# Nanobody variants against enamine/imine deaminase

Target, enamine/imine deaminase: MIQRFEVGSRFSEMAIHNGVAYLAGQVPLDDTADAYTQTQQVLAEIDKWLAKANSDKSKILMATVYLKEMADYAEMNRAWDEWVAPNNAPPRAAVEAKLANPNWKVEIVVTAAV

Starting nanobody, numbered sequentially along the chain: EVQLVESGGGLVQPGGSLTLSCAASGSFSDVLGAAWYRQAPGKKRELVAGIKRETSTYYMDSVKGRFTISRDNAKNSVYLQMNSLRAEDTAVYYCAAMLWEPPDPPTASRYWGQGTLVTVSS

A model of the two together, with the target as the first chain:
Amino acid sequence: MIQRFEVGSRFSEMAIHNGVAYLAGQVPLDDTADAYTQTQQVLAEIDKWLAKANSDKSKILMATVYLKEMADYAEMNRAWDEWVAPNNAPPRAAVEAKLANPNWKVEIVVTAAV
Amino acid sequence: EVQLVESGGGLVQPGGSLTLSCAASGSFSDVLGAAWYRQAPGKKRELVAGIKRETSTYYMDSVKGRFTISRDNAKNSVYLQMNSLRAEDTAVYYCAAMLWEPPDPPTASRYWGQGTLVTVSS
């Protein structure tokens, strides 16, 4: 059975199936902030969603980081390195992509074990 | 197109309370998130509180425990409950709404209200 969370008209914020949580791409709440702060907000959102799935960042199976500009790579990593679970860093890709809101510097998609 | 109208501002004594309301006209059902910003004279606009859907909230450090953001999708409204107000909370407060996707053709994916003044003074 697929459990879905915050089902909107176009997509859900999270789905759980067969012990895996799939999060929608998380975006910053403050699109006026710098890349470090936007990344902190995105990571905090991920933590909240994982907790609702009775999971946590140590159980992340895959993370994909989308950056508007690779020039922000170091600032994104600064927030990431402060946040990442000790000894349980997830597999990660970091790529450049044009994001749906031109003021978003970062969007992160995660899956996690439940 | 979403248009936002703030209300509930006013003059209040330190330690008092106010509830700010932000009512949306137009289509509000697919708004991803909403936020309250404030701008004091001579300062940059700063994020005060945000809410994504009903369960993901953010508060700036100086307002944690005093301010609560909430939304009521049935009334197309977002609220900011402000308790234990201090002089430094004096500012124009702006409501902002963030859509799931930019409109077609793409323009701004964030809408702003015109602001409501909150003054905290003896």

All structures and binding outcomes here were computed, and none was measured.

## Variant 1

The binder received arginine in place of Ser56 and alanine in place of Tyr58, both in CDR2. Ser56 had hydrogen-bonded to target Glu45, and Tyr58 had grazed target Leu29. Engineered into the starting design, the edits were predicted to loosen binding and were dropped. No reliable pose emerged, so the cause remained open.

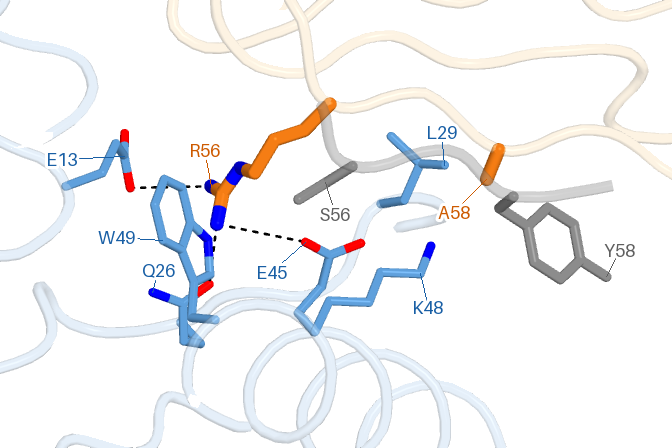
Arginine in place of Ser56 and alanine in place of Tyr58 near target Leu29, Glu45 and Lys48, with old side chains gray, new ones orange and target residues blue. Each close-up shows one of several predicted models, with close polar atoms joined by dashes; the text follows the consensus of the predictions, so the two can differ.

## Variant 2

CDR3 took tyrosine in place of Trp100 and leucine in place of Ser109. Trp100 had rested against target Phe11 and Glu13, while Ser109 had hydrogen-bonded to target Asn101. The predicted binding verdict was steady, and the starting design stayed. The complex was too uncertain to show how either side chain was accommodated.

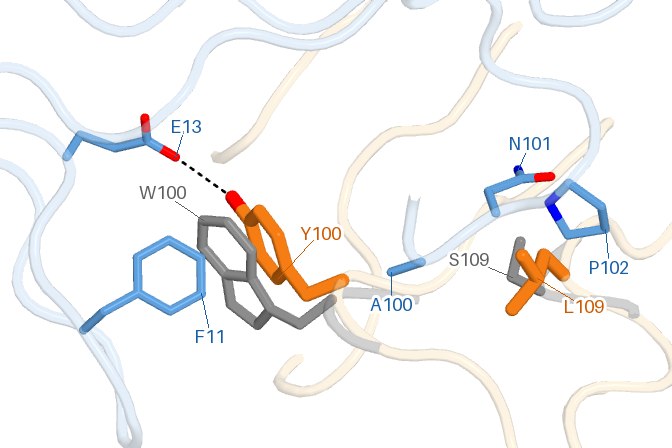
Tyrosine in place of Trp100 and leucine in place of Ser109, with target Phe11, Glu13 and Asn101.

## Variant 3

CDR2 took alanine in place of Ile51 and arginine in place of Lys52. Both old residues had brushed target Leu29, and the lysine also target Gln26, Val27 and Glu45. This variant was expected to bind about as tightly as the starting design and was not kept. Arg52 lay against Leu29, hydrogen-bonded to the Val27 backbone and formed a salt bridge with Glu45. The cost of stripping water from charged groups may have offset these gains.

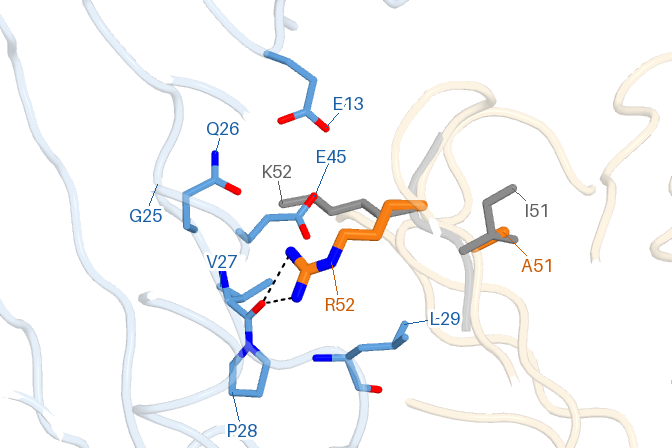
Arginine in place of Lys52 and alanine in place of Ile51, with target Val27, Leu29 and Glu45.

## Variant 4

The binder received aspartate in place of Lys52, which had lightly touched target Glu45, and phenylalanine in place of Met98, which had reached from CDR3 to target Trp104. Built into the starting design, the pair loosened modelled binding and was discarded. No dependable pose was found, though repulsion between Asp52 and Glu45 was one plausible cause.

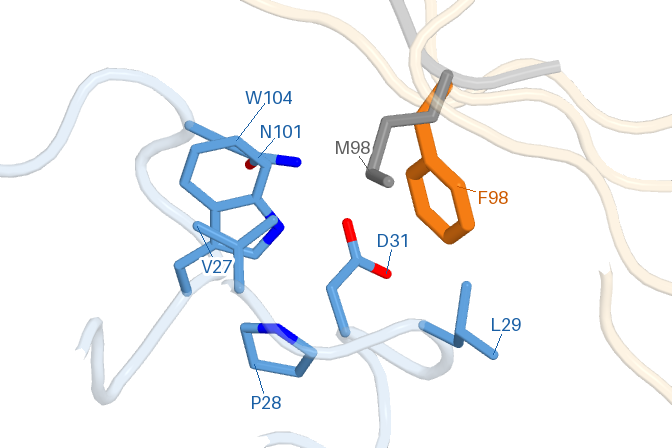
Phenylalanine in place of Met98, with target Leu29, Asp31 and Trp104.

## Variant 5

CDR3 took aspartate in place of Glu101 and isoleucine in place of Ala108. Glu101 had formed a salt bridge with target Arg10, whereas Ala108 had no lasting contact. The computed verdict was improved binding, making this the best design so far. Asp101 kept the bridge, and Ile108 found no steady partner. Binder Thr55 gained a hydrogen bond to target Glu6, and binder Ser109 added bonds to target Asn101 and Asn103, although binder Trp100 left target Glu13. The loops may have settled more favorably, but neither edit could be credited alone.

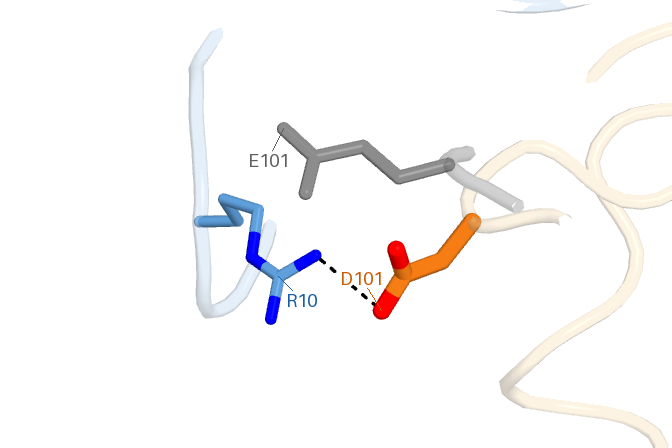
Aspartate in place of Glu101, with target Arg10.

## Variant 6

CDR2 received leucine in place of Glu54, which had skimmed target Glu6, and asparagine in place of Tyr58, which had leaned on target Leu29. The variant was expected to bind about as tightly as the best design so far and was set aside. Both new residues met those partners only faintly. Binder Lys52 switched its hydrogen bond from target Val27 to Gln26, and binder Ser109 lost its added bonds. The ring at position 58 appeared dispensable.

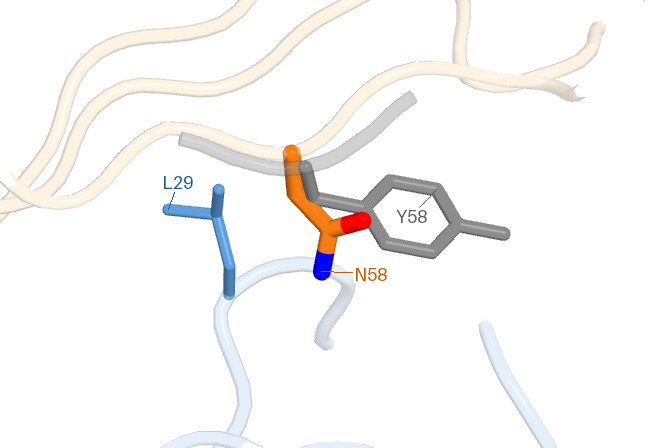
Asparagine in place of Tyr58, with target Leu29.

## Variant 7

CDR2 took phenylalanine in place of Ile51 and tyrosine in place of Arg53. Ile51 had grazed target Leu29, while Arg53 had lain against target Phe11 and formed a salt bridge with target Glu13. Introduced into the best design so far, the edits loosened predicted binding and were dropped. The pose was unresolved, but tyrosine lacks the charge to pair with Glu13, which may have contributed.

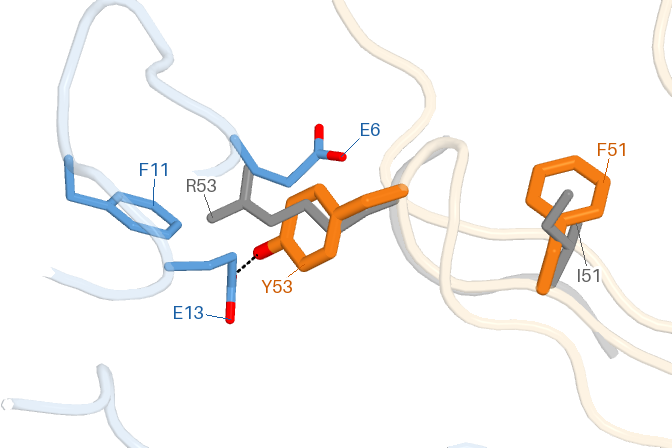
Tyrosine in place of Arg53 and phenylalanine in place of Ile51, with target Glu6, Phe11 and Glu13.

## Variant 8

CDR2 received tryptophan in place of Gly50 and tyrosine in place of Lys52. Gly50 had just reached target Leu29, and Lys52 had hydrogen-bonded to the backbone of target Val27. The verdict on modelled binding was worse, and neither edit was kept. The binder could not be placed reliably; two large rings may have crowded Leu29.

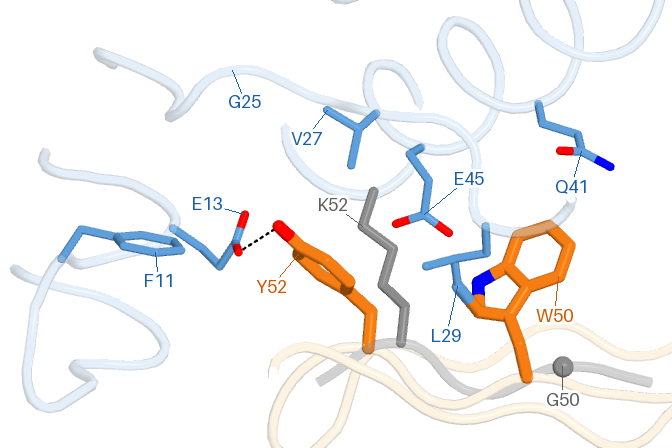
Tyrosine in place of Lys52 and tryptophan in place of Gly50, with target Val27, Leu29 and Glu45.

## Variant 9

The edits were glutamate in place of Thr57 in CDR2 and histidine in place of Arg110 in CDR3. The Thr57 backbone had hydrogen-bonded to target Lys48, and Arg110 had formed a salt bridge with target Asp31. The variant was expected to bind more weakly than the best design so far and was discarded. Without a trustworthy pose, the loss could not be traced to either site.

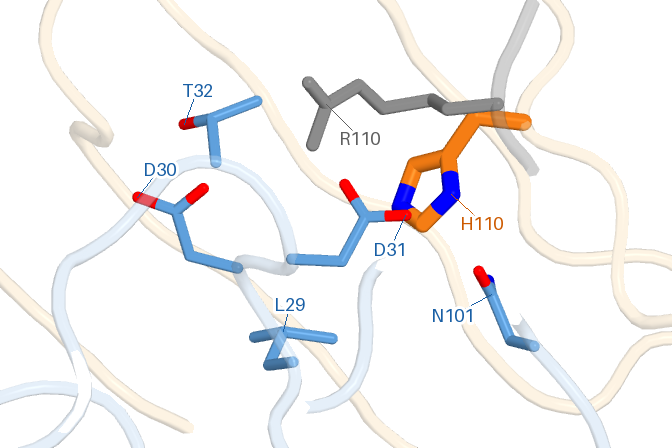
Histidine in place of Arg110, with target Asp31, Thr32 and Asn101.

## Variant 10

The binder took threonine in place of Ser56, a hydrogen-bond partner of target Glu45, and alanine in place of Arg110, which had paired with target Asp31. Added to the best design so far, the edits loosened computed binding and were dropped. The pose was uncertain. Alanine offers Asp31 no polar group, and threonine's extra methyl may have fitted poorly.

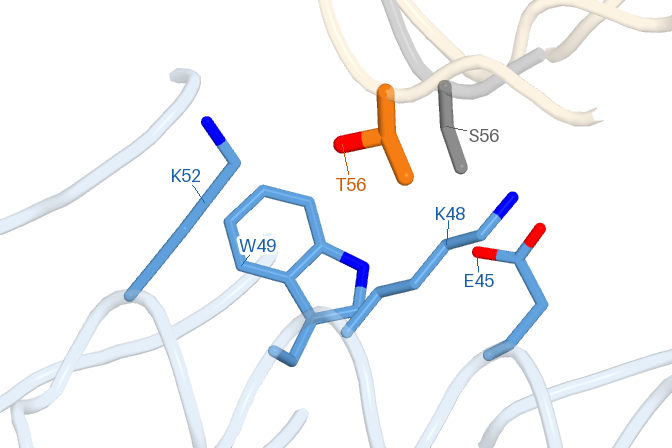
Threonine in place of Ser56, with target Glu45, Lys48 and Trp49.

## Variant 11

CDR3 received methionine in place of Leu99 and lysine in place of Ser109. Leu99 had no stable contact, while Ser109 had hydrogen-bonded to target Asn101 and Asn103. The predicted binding verdict was unchanged, and the edits were not carried forward. Neither new residue held a contact, but binder Ile108 gained packing and a backbone hydrogen bond with target Ala100, possibly compensating.

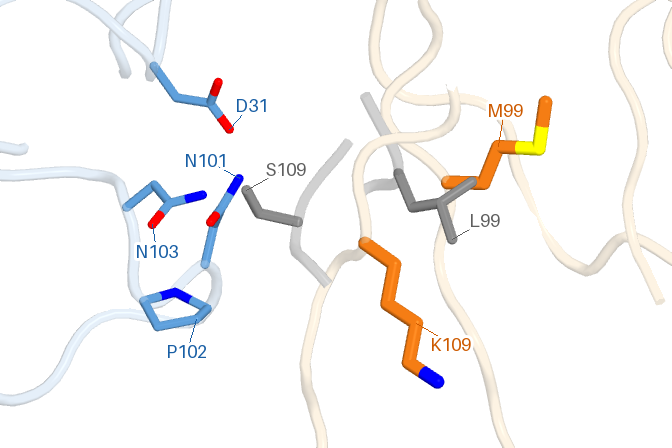
Lysine in place of Ser109 and methionine in place of Leu99, with target Asn101, Pro102 and Asn103.

## Variant 12

The binder took leucine in place of Lys52 and glutamine in place of Met98. Lys52 had hydrogen-bonded to the backbone of target Val27, and Met98 had rested on target Trp104. The variant was expected to bind far more tightly than the best design so far, which it replaced.

Leu52 packed against target Leu29 and Glu45. Gln98 hydrogen-bonded to the backbone of target Pro28 and Leu29, and to target Asn101 and Trp104. Elsewhere, binder Ser56 reached target Lys48 and binder Ile108 engaged target Ala100, while binder Thr55 and Ser109 lost hydrogen bonds. Glutamine's amide, both donor and acceptor, probably tied two target loops together while leucine gave Leu29 a nonpolar neighbor. The two contributions were not separated.

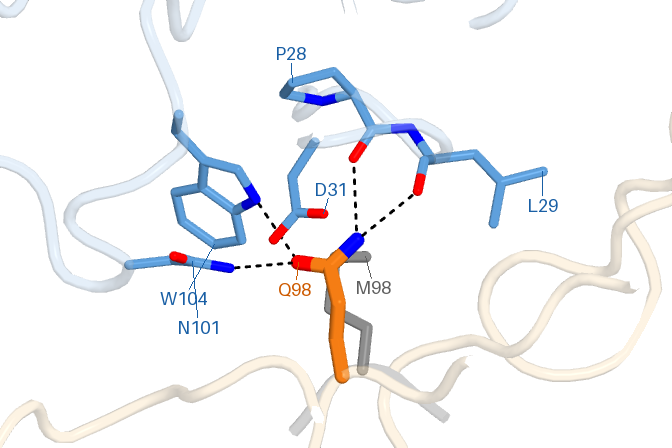
Glutamine in place of Met98, with target Pro28, Leu29, Asn101 and Trp104.

## Variant 13

The binder received tryptophan in place of Tyr58, which had leaned on target Leu29, and tyrosine in place of Gln98, which had linked the two target loops. The verdict on predicted binding was far worse, and both edits were dropped. Trp58 still met Leu29. Tyr98 kept the bond to the Leu29 backbone but lost those to target Pro28, Asn101 and Trp104, suggesting that a hydroxyl on a rigid ring could not stand in for the amide.

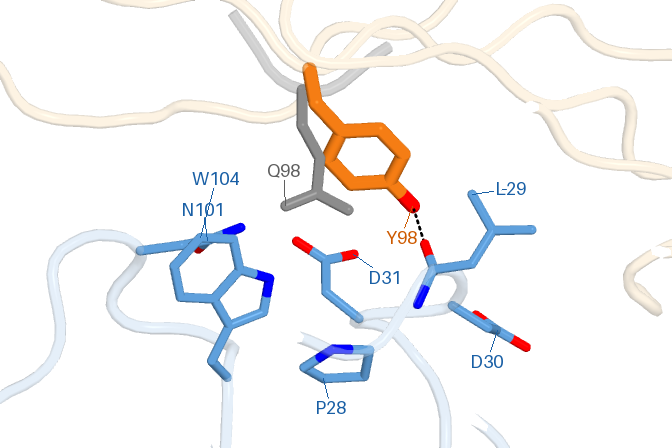
Tyrosine in place of Gln98, with target Pro28, Leu29, Asn101 and Trp104.

## Variant 14

The binder took isoleucine in place of Gly50 and lysine in place of Ile108. Gly50 had brushed target Leu29, and Ile108 had nestled among target Ala100, Asn101 and Trp104. Engineered into the best design so far, the pair greatly loosened modelled binding and was discarded. No reliable pose emerged. Crowding at position 50 or a charge at the packed position 108 could have been responsible.

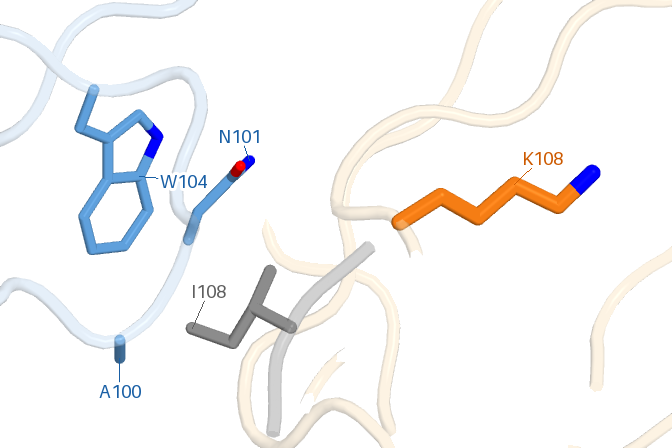
Lysine in place of Ile108, laid onto the earlier design's pose, with target Ala100, Asn101 and Trp104.

## Variant 15

The binder received glycine in place of Ser56 and isoleucine in place of Arg110. Ser56 had hydrogen-bonded to target Glu45 and Lys48, and Arg110 had paired with target Asp31. The computed binding verdict was much worse, so neither edit stayed. The pose was unresolved, but both edits removed polar groups facing charged residues, a likely cost.

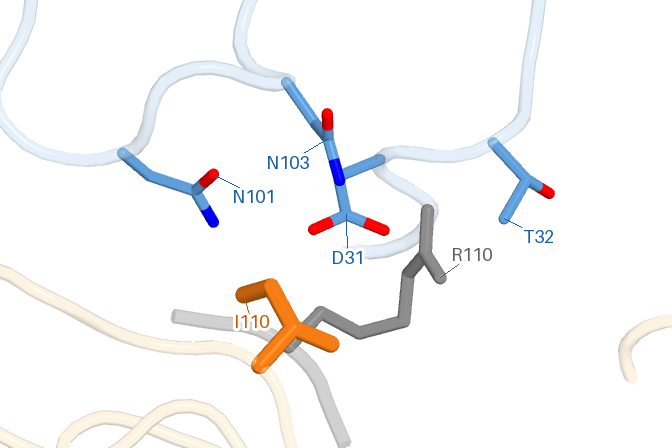
Isoleucine in place of Arg110, with target Asp31, Thr32 and Asn101.

## Variant 16

The binder took phenylalanine in place of Leu52 and valine in place of Ile108. Leu52 had touched target Leu29 and Glu45, and Ile108 had touched target Ala100, Asn101 and Trp104. The variant was expected to bind far more weakly than the best design so far and was dropped. Val108 kept the same partners, while Phe52 left Glu45 and lay against target Val27, Pro28 and Leu29. The ring may have shifted the binder, since its Ser56, Trp100 and Asp101 lost interactions with target Lys48, Phe11 and Arg10, respectively.

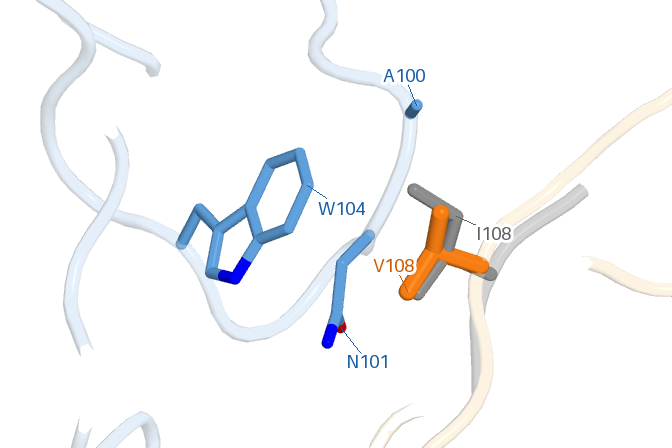
Valine in place of Ile108, with target Ala100, Asn101 and Trp104.

## Variant 17

The binder received asparagine in place of Tyr58, which had rested on target Leu29, and threonine in place of Arg110, the salt-bridge partner of target Asp31. Built into the best design so far, the edits tightened predicted binding and were carried forward. Asn58 stayed against Leu29 and hydrogen-bonded to target Glu45 and Lys48, while Thr110 hydrogen-bonded to target Asp31 and Asn101. Binder Thr55 and Thr107 gained bonds to target Glu6 and Ala100, respectively. Short polar side chains may have allowed a closer fit, though neither edit was tested alone.

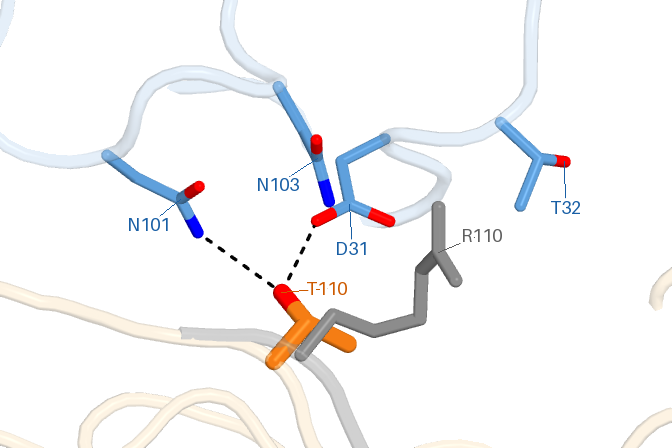
Threonine in place of Arg110, with target Asp31, Thr32 and Asn101.

## Variant 18

The binder took glutamate in place of Gly50 and glutamine in place of Ser109. The old residues had only grazed target Leu29 and Asn101, respectively. The verdict on modelled binding was far worse, and the pair was discarded. No dependable pose was found. Because position 109 had tolerated larger residues in earlier designs, bulk and charge beside Leu29 seemed the likelier cause.

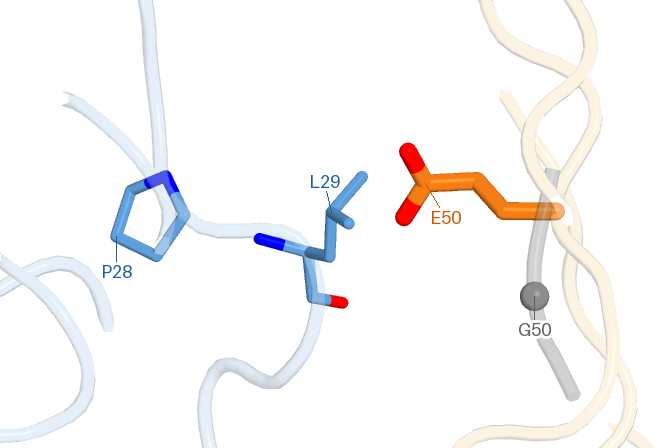
Glutamate in place of Gly50, with target Pro28 and Leu29.

## Variant 19

The edits were methionine in place of Leu32 in CDR1 and lysine in place of Asn58 in CDR2. Leu32 had touched target Trp104, and Asn58 had contacted target Leu29, Glu45 and Lys48. The variant was expected to bind about as tightly as the best design so far and was not adopted. Met32 and Lys58 preserved the packing on Trp104 and Leu29, but the asparagine's hydrogen bonds were gone, suggesting that they were not essential.

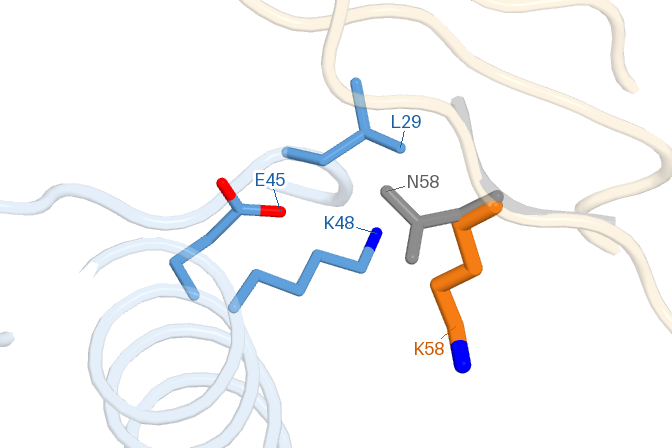
Lysine in place of Asn58, with target Leu29, Glu45 and Lys48.

## Final design

The best design overall was variant 17: EVQLVESGGGLVQPGGSLTLSCAASGSFSDVLGAAWYRQAPGKKRELVAGILRETSTNYMDSVKGRFTISRDNAKNSVYLQMNSLRAEDTAVYYCAAQLWDPPDPPTISTYWGQGTLVTVSS

It carried Leu52, Asn58, Gln98, Asp101, Ile108 and Thr110. Its interface was modelled with confidence, and it was predicted to bind far more tightly than the starting nanobody.

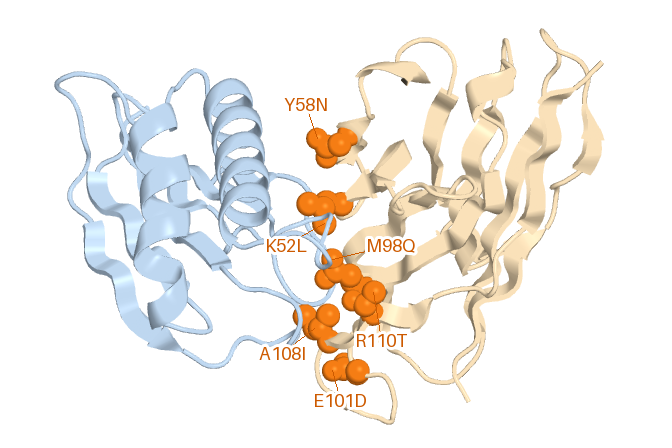
The final complex, with the target pale blue, the binder pale orange and side chains that differ from the start as orange spheres.

## What this target wants from a binder

The predictions favored a binder that held the target loops around Leu29 and Asn101 together. The largest gain paired glutamine at binder position 98, bonding to both loops, with leucine at 52, against Leu29. Isoleucine at 108 suited target Ala100 and Trp104, and small polar residues at 56 and 110 suited target Glu45 and Asp31. Because edits came in pairs, these preferences remained inferences.

Around that core, the favored design matched binder Arg53 with target Glu13 and binder Asp101 with target Arg10. It also kept binder Trp100 on target Phe11, and framework Tyr37 and Leu47 on target Asp30. Binder positions 58 and 109 appeared more forgiving.

The predictions disfavored every variant that replaced binder Gly50, put an aromatic ring at 52, 53 or 98, placed aspartate at 52 or lysine at 108, replaced Ser56, or left a nonpolar side chain at 110.